Editing an antibody Fv against a Rieske domain protein

A tryptophan on a beta strand was the landmark of this site on a Rieske domain-containing protein from Myxococcota. Nothing was tested in the lab; all structures and effects on binding came from a model.

Target sequence: MAPKKEVGRVSVAEVKEKGLVRLTHPPFDVLVAWSDGEVFAIEDACNHAGASLAEGWLEDDCVVCPMHAYVFELRTGKLQRPKGLCGDQRTYEAEIEGDEVVVYDTFSLVVG

Starting Fv: VH: QITLKESGPTLVKPTQTLTLTCTFSGFSLSSNNFGISWIRQPPGKALEWLASIHGKDIKFYNPSLKSRLTVTKDTSKNQVVLTMTNMDPVDTATYYCARKAAYKGYYWGQGTLVTVSS VL: DIQMTQSPSSLSTSVGDRVTITCRASQDIYSNLAWYQQKPGKAPKLLIYDASTLRSGVASRFSGSGSGTDFTFTISSLQPEDVATYFCQQYLNFQYTFGQGTKLEIK

This is the structural model for those sequences.
Amino acid sequence: MAPKKEVGRVSVAEVKEKGLVRLTHPPFDVLVAWSDGEVFAIEDACNHAGASLAEGWLEDDCVVCPMHAYVFELRTGKLQRPKGLCGDQRTYEAEIEGDEVVVYDTFSLVVG
Amino acid sequence: QITLKESGPTLVKPTQTLTLTCTFSGFSLSSNNFGISWIRQPPGKALEWLASIHGKDIKFYNPSLKSRLTVTKDTSKNQVVLTMTNMDPVDTATYYCARKAAYKGYYWGQGTLVTVSS
Amino acid sequence: DIQMTQSPSSLSTSVGDRVTITCRASQDIYSNLAWYQQKPGKAPKLLIYDASTLRSGVASRFSGSGSGTDFTFTISSLQPEDVATYFCQQYLNFQYTFGQGTKLEIK
Repeated sequence: MAPKKEVGRVSVAEVKEKGLVRLTHPPFDVLVAWSDGEVFAIEDACNHAGASLAEGWLEDDCVVCPMHAYVFELRTGKLQRPKGLCGDQRTYEAEIEGDEVVVYDTFSLVVG
Repeated sequence: QITLKESGPTLVKPTQTLTLTCTFSGFSLSSNNFGISWIRQPPGKALEWLASIHGKDIKFYNPSLKSRLTVTKDTSKNQVVLTMTNMDPVDTATYYCARKAAYKGYYWGQGTLVTVSS
Repeated sequence: DIQMTQSPSSLSTSVGDRVTITCRASQDIYSNLAWYQQKPGKAPKLLIYDASTLRSGVASRFSGSGSGTDFTFTISSLQPEDVATYFCQQYLNFQYTFGQGTKLEIK
């Protein structure tokens, strides 16, 4: 297995304070979220209409898109409401390393 | 366990401003992980959504009542406050606050009846 | 906004009977619909969300179906404790709206 690639990092304090933080990362930005002492990372662009999930809000273990209130589970990226209307959000590995949340791309870097 | 309790006056005169407070336990507004709605029900009539406030101070208002409504939060007191101006007897209703459970509906407060009369 | 039209407005039937209540949305709301039970003087109680998903702890005699604009709520065998007003709620967008309610009584 290839080593996981760091996508970016943000301070734990910032993620706790804001709840949702957008990390700029080519080619697609990543949402970092804090819920119940845990961190999560998923693709920031909502799969329905491309709105930034970082501009939305948290409800329990889900993020709610600000445009049409689509609800995605943070752990799995799965669309919870409305079911079946768009694809699930891609997920990333997020780990707390010291005072920072570090986000890794765990898709195999078996780069075509 | 999440609980919500509405507090405020039960009798208001026409033209006065109503201020209602919702106090929470079982979750914290400082976490920014919340959605709180104010919903009213006139006696014998349908529920009517008034306003919502979410994490990051994102707010929504019923368009037909928007000019009369303000929703705010006080994180230190774990409270959400609704203000409704220019009360009229038709605004007599039970007022509820409710916490959204994402896609699973609401955790409701017990409601408080507000009567608007001279 | 999205209007919810509920029928019937009231229903009187016998213990053990099947009860059917409908809601129609003025536009496609997919499966973004909840059903509530409200007893006098009490806050609404959520029974069903996502049009057909029964909330944990709710009796299995309650069910929901439908998608798009037409939705059905069913009590398979009416019990005395089911006397209440039932109503639907759409939550497709931020401007939540509710059905007018169906008052359910026992003959």

H: and L: mark the binder's heavy and light chains, and unprefixed residues are the target's. Numbering is sequential along each chain, not an antibody scheme. Each design was compared with the parent sequence, the best one up to that point.

The first design combined H:N32A and L:S31D. The asparagine had hydrogen-bonded to the E17 backbone, and the serine had grazed K83. Predicted affinity increased, and both edits were kept. H:A32 nestled against G19, L20 and L58 and made a backbone-to-backbone hydrogen bond with L58, while L:D31 only brushed R81 through K83. The smaller side chain probably let the loop settle against the strand.

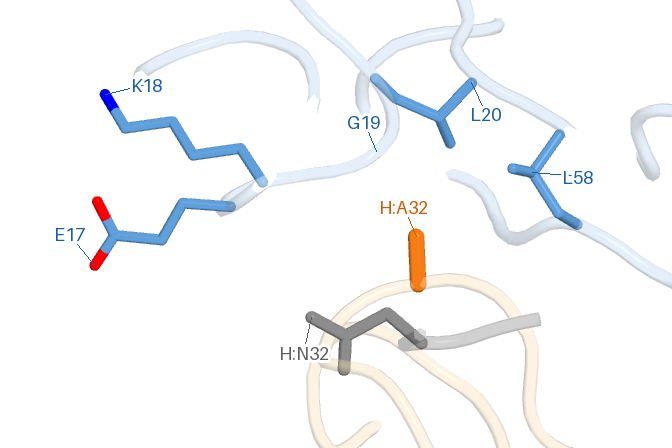
H:N32A near E17, K18, G19, L20 and L58, with the old side chain gray, the new one orange and target residues blue. Each close-up shows one of several predicted models, with close polar atoms joined by dashes; the text goes by what most predictions agree on, which may be fewer bonds.

Design 2 made H:N33R, L:L92E and L:F94I. H:N33 had contacted L58 and the D60 backbone, L:L92 had no steady partner, and L:F94 had rested on W57 and P66 through A69. Predicted binding was stronger, so this became the parent sequence. In a shifted pose, H:R33 added a hydrogen bond to S35, L:E92 reached P82 and the K83 backbone, and L:I94 retained only A69. The new polar contacts may have outweighed the lost packing.

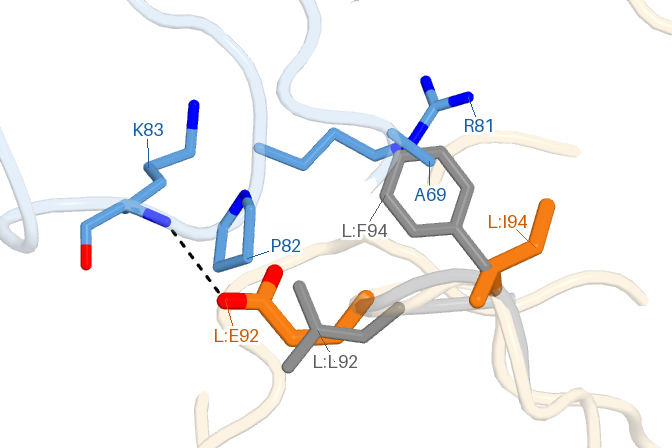
L:F94I and L:L92E near A69, R81, P82 and K83, with the old binder overlaid on the new pose.

In design 3, H:A32F replaced the alanine against G19, L20 and L58, and L:E92W the glutamate at P82 and K83. Predicted affinity decreased sharply. No reliable pose emerged, so crowding by the large rings is only a guess.

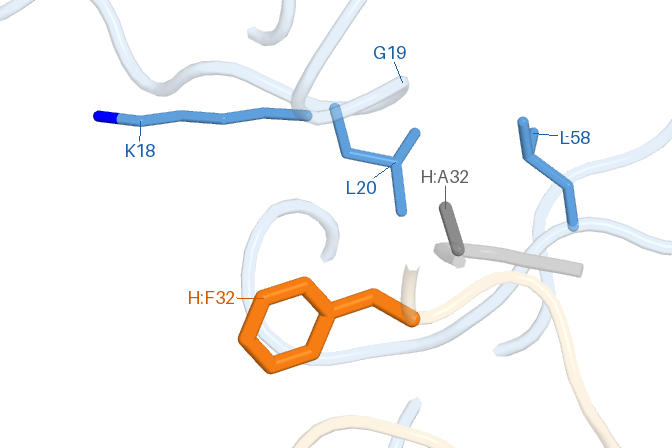
H:A32F overlaid on the earlier pose, beside K18, G19, L20 and L58.

Design 4 paired H:R33M with L:E92Y, replacing residues hydrogen-bonded to S35 and the D60 and K83 backbones. It was predicted to bind far more weakly. Losing those bonds could have mattered, but the pose was too uncertain to tell.

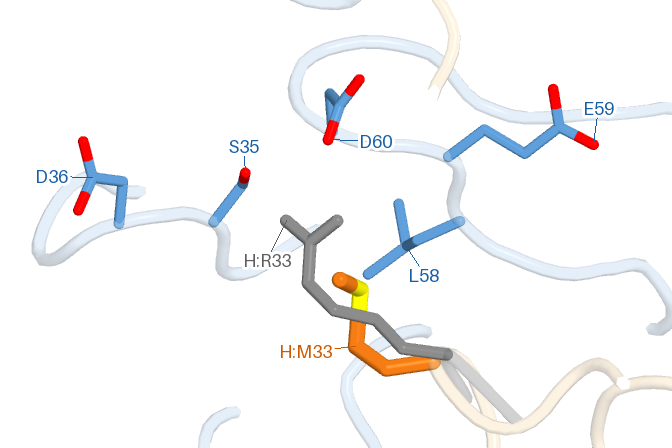
H:R33M near S35, L58 and D60.

Design 5 brought H:K100R, H:A101L, L:N32S and L:Y91D. The lysine had formed a salt bridge with E59 while close to the like-charged R81, the alanine had grazed D60, and both light-chain residues had leaned on R81. The predicted effect was positive, and all four were carried forward. H:R100 kept the bridge and added packing against E59, which H:L101 merely brushed. R81 gained a hydrogen bond from L:S32 and a salt bridge with L:D91. Better charge matching probably helped, though no edit was isolated.

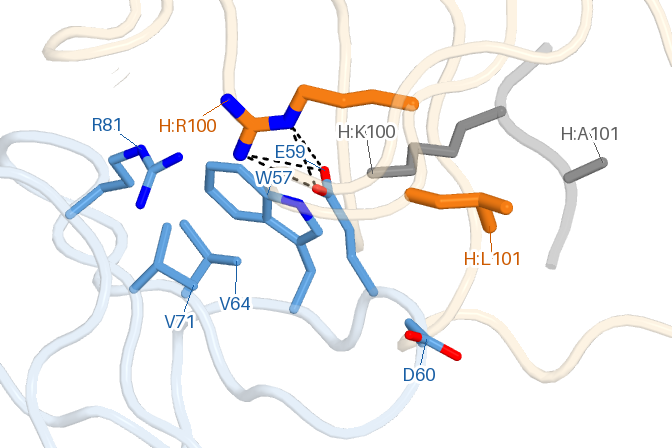
H:K100R and H:A101L near W57, E59, D60 and R81.

Design 6 used H:I58V and L:Y96A. The isoleucine had touched G56, W57 and P66, while the tyrosine had no consistent contact. It was predicted to bind more tightly and became the parent sequence. H:V58 still met W57 and P66, and L:A96 stayed clear of the target. Elsewhere, H:A102 gained packing with E59 and L:E92 with K83, while L:D50 lost its bridge to K83. These contacts did not clearly explain the gain.

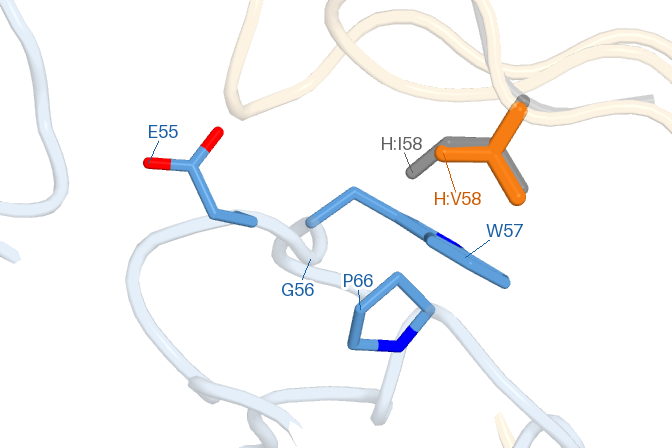
H:I58V beside E55, G56, W57 and P66.

In design 7, H:A32Y changed the alanine at G19, L20 and L58, and L:I94V the isoleucine on A69. Predicted binding was weaker. The valine kept A69, while the tyrosine held the L58 backbone bond but traded L20 for K18. As with phenylalanine, a ring may have been too bulky here.

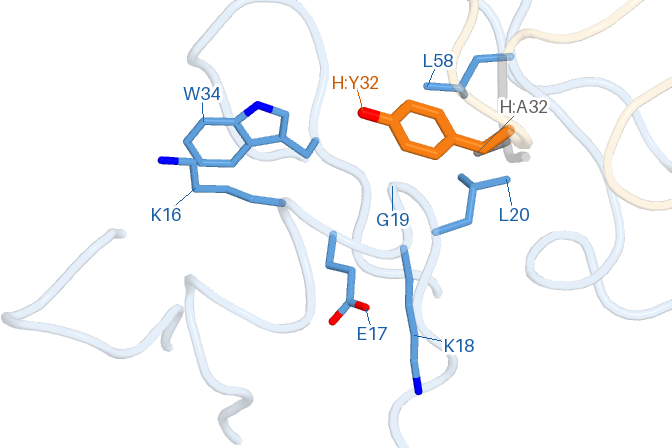
H:A32Y near K18, G19, L20 and L58.

Design 8 combined H:R33Q, H:Y103E and L:D50Y. The arginine had engaged S35, L58 and D60, the tyrosine had covered C62, Q80 and R81, and the aspartate had bridged to R81. The predicted effect was strongly negative. H:Q33 only skimmed L58 and the other two had no steady partners, suggesting that several anchors were lost at once.

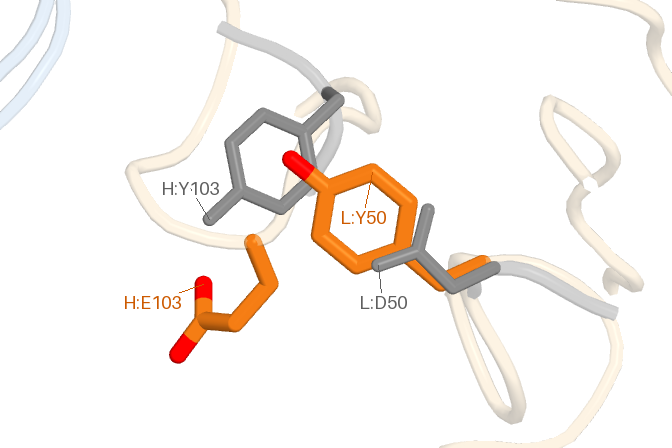
H:Y103E and L:D50Y, with the old binder overlaid on the new pose and no target residue near enough to draw.

Design 9 made H:F60Y, at a ring against W57, and H:Y103N, at the ring over C62, Q80 and R81. Predicted affinity decreased greatly. H:Y60 kept W57 and added a hydrogen bond to the P66 backbone, but H:N103 lost contact. The missing aromatic surface probably cost more than the new bond returned.

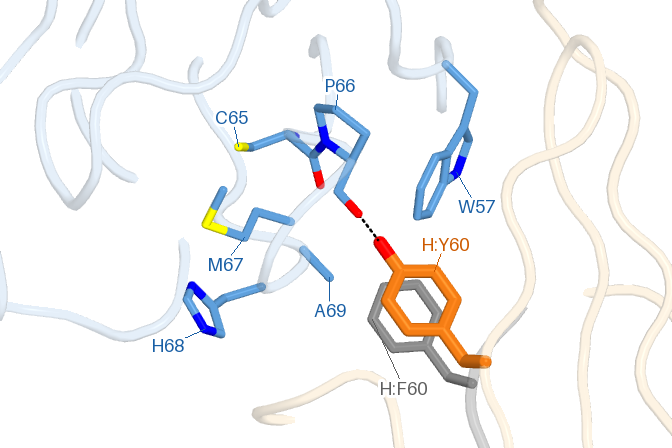
H:F60Y near W57, P66 and A69.

Design 10 introduced L:D31T, L:S32T and L:I94A, where there had been a K83 salt bridge, an R81 hydrogen bond and A69 packing, respectively. It was predicted to bind more weakly. All three interactions faded, although L:T32 still lay against R81. Any of these losses could have contributed.

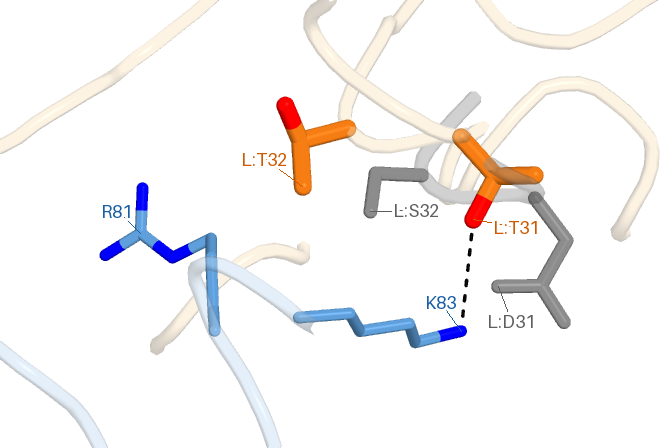
L:S32T and L:D31T beside R81 and K83.

Design 11 carried H:R100M, H:L101F, L:S32N and L:D50E. The arginine had bridged to E59, the leucine had brushed it, and both light-chain residues had held R81. Predicted binding was much weaker. L:N32 still hydrogen-bonded to R81, but H:M100 and L:E50 made no salt bridges and H:F101 found no partner. Lost charge pairing was the likely cause, and even the conservative aspartate-to-glutamate edit did not preserve it.

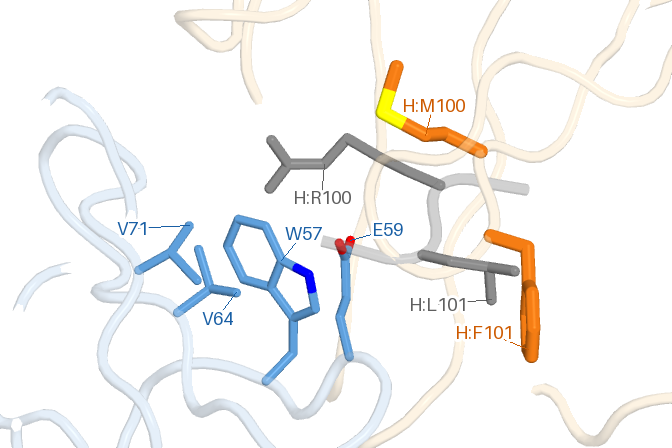
H:R100M and H:L101F near W57, E59, V64 and V71.

Design 12 made H:S30R, H:Y103F, L:D91M and L:I94V. The serine had grazed E17, the tyrosine had covered C62, Q80 and R81, the aspartate had paired with R81, and the isoleucine had touched A69. The predicted effect was negative. H:F103 and L:V94 preserved the packing, with the ring adding V71, but H:R30 had no partner and L:M91 hardly reached R81. The lost aspartate seemed the likeliest reason.

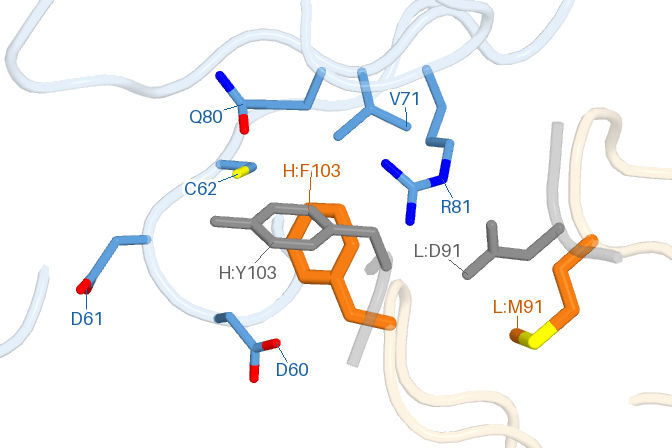
H:Y103F and L:D91M near C62, V71, Q80 and R81.

In design 13, L:D91Y and L:E92L replaced the acids that had engaged R81 through K83. Predicted affinity decreased. The new residues lay against R81 and P82, without the salt bridge or backbone hydrogen bonds. This basic loop apparently preferred acidic partners to packing alone.

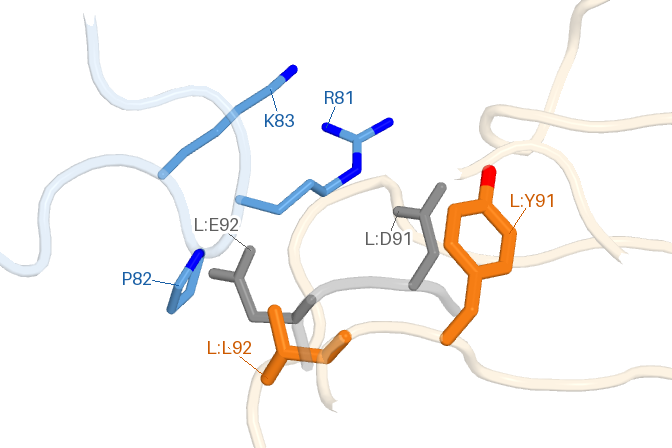
L:E92L and L:D91Y beside R81, P82 and K83.

Design 14 paired H:F60G, at the ring on W57, with H:R100F, at the arginine bridged to E59. It was predicted to bind much more weakly. The pose moved, H:G60 lost contact, and H:F100 met W57 instead of E59. The new ring presumably could not replace both the old one and the charge.

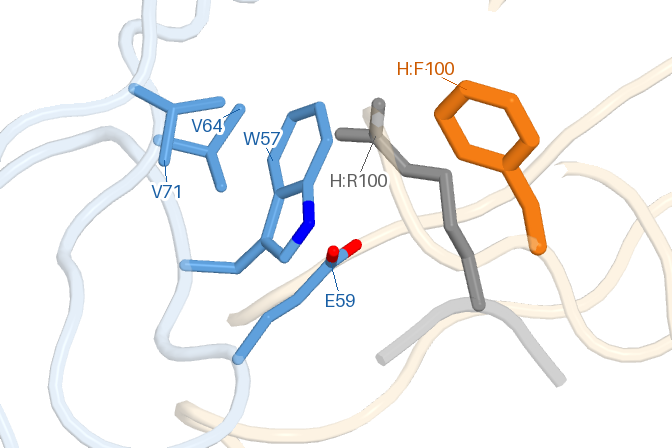
H:R100F near W57, E59, V64 and V71.

Design 15 made H:F34P, H:H54F and H:F60N. All three old residues had met W57: H:F34 faintly, H:H54 by packing and a hydrogen bond, and H:F60 by packing. The predicted effect was heavily negative. H:F54 kept only the packing, H:N60 disengaged, and H:P34 made glancing contact. H:A32 and H:R33 also lost contacts, so the proline may have distorted their loop.

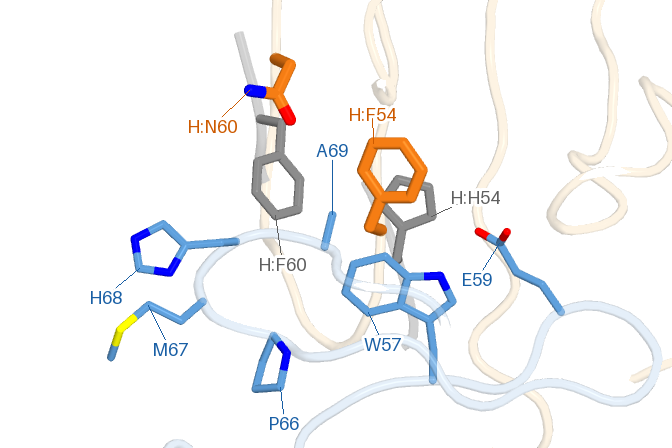
H:H54F and H:F60N near W57, E59, P66 and A69.

In design 16, H:R33W replaced the arginine at S35, L58 and D60, and L:S32Y the serine hydrogen-bonded to R81. Predicted binding was far weaker. The tyrosine reached R81, K83 and the Q80 backbone, but the tryptophan retained only L58. Losing the arginine's hydrogen bonds again looked costly.

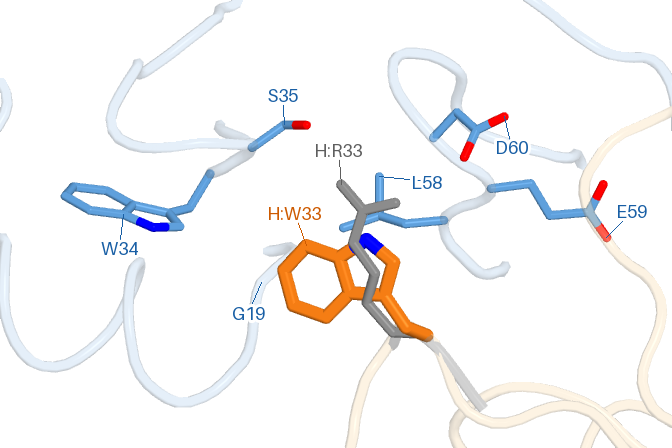
H:R33W near S35, L58 and D60.

Design 17 tried H:R33K at that same arginine, with L:Y30R at a tyrosine resting on K83. Predicted affinity was essentially unchanged, and the parent sequence stayed. H:K33 kept S35 and L58 and bridged to D36, while L:R30 hydrogen-bonded to the K83 backbone as L:E92 let go. Gains and losses seemed to cancel.

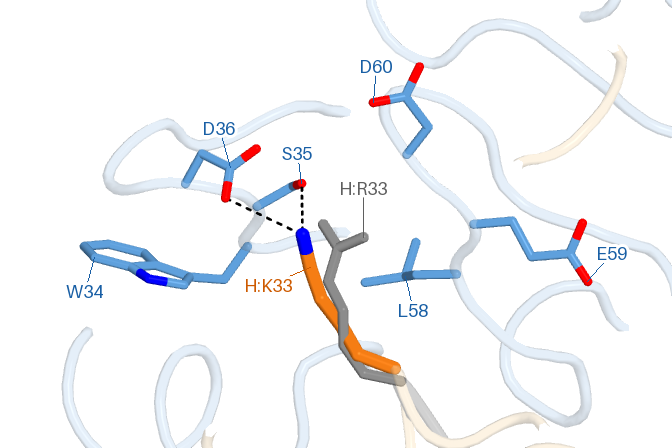
H:R33K near S35, D36, L58 and D60.

The best overall was design 6, which had a confidently modelled interface and was predicted to bind far more tightly than the start. It carried H:N32A, H:N33R, H:I58V, H:K100R, H:A101L, L:S31D, L:N32S, L:Y91D, L:L92E, L:F94I and L:Y96A.

Final Fv: VH: QITLKESGPTLVKPTQTLTLTCTFSGFSLSSARFGISWIRQPPGKALEWLASIHGKDVKFYNPSLKSRLTVTKDTSKNQVVLTMTNMDPVDTATYYCARRLAYKGYYWGQGTLVTVSS VL: DIQMTQSPSSLSTSVGDRVTITCRASQDIYDSLAWYQQKPGKAPKLLIYDASTLRSGVASRFSGSGSGTDFTFTISSLQPEDVATYFCQQDENIQATFGQGTKLEIK

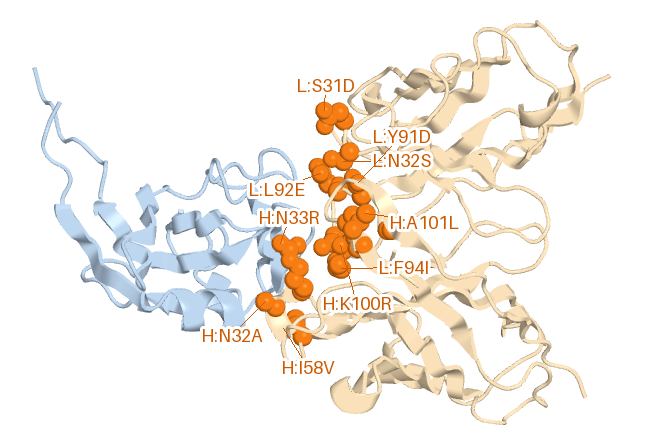
The final complex, with the target pale blue, the binder pale orange and side chains changed from the start as orange spheres.

Since edits always came in groups, the preferences at single positions are inferences. Along the target's strand, the predictions favored a small residue like H:A32 against L58, a long cation like H:R33 reaching S35, and H:R100 paired with E59. They favored the rings of H:H54 and H:F60 around W57, and an aromatic like H:Y103 over C62, Q80 and R81. Facing the basic loop from R81 to K83, they favored the acids L:D31, L:D50, L:D91 and L:E92, along with the small, polar L:S32. They disfavored bulky rings in place of H:A32, uncharged replacements for the charged contacts, and stripping the ring from H:F60 or H:Y103.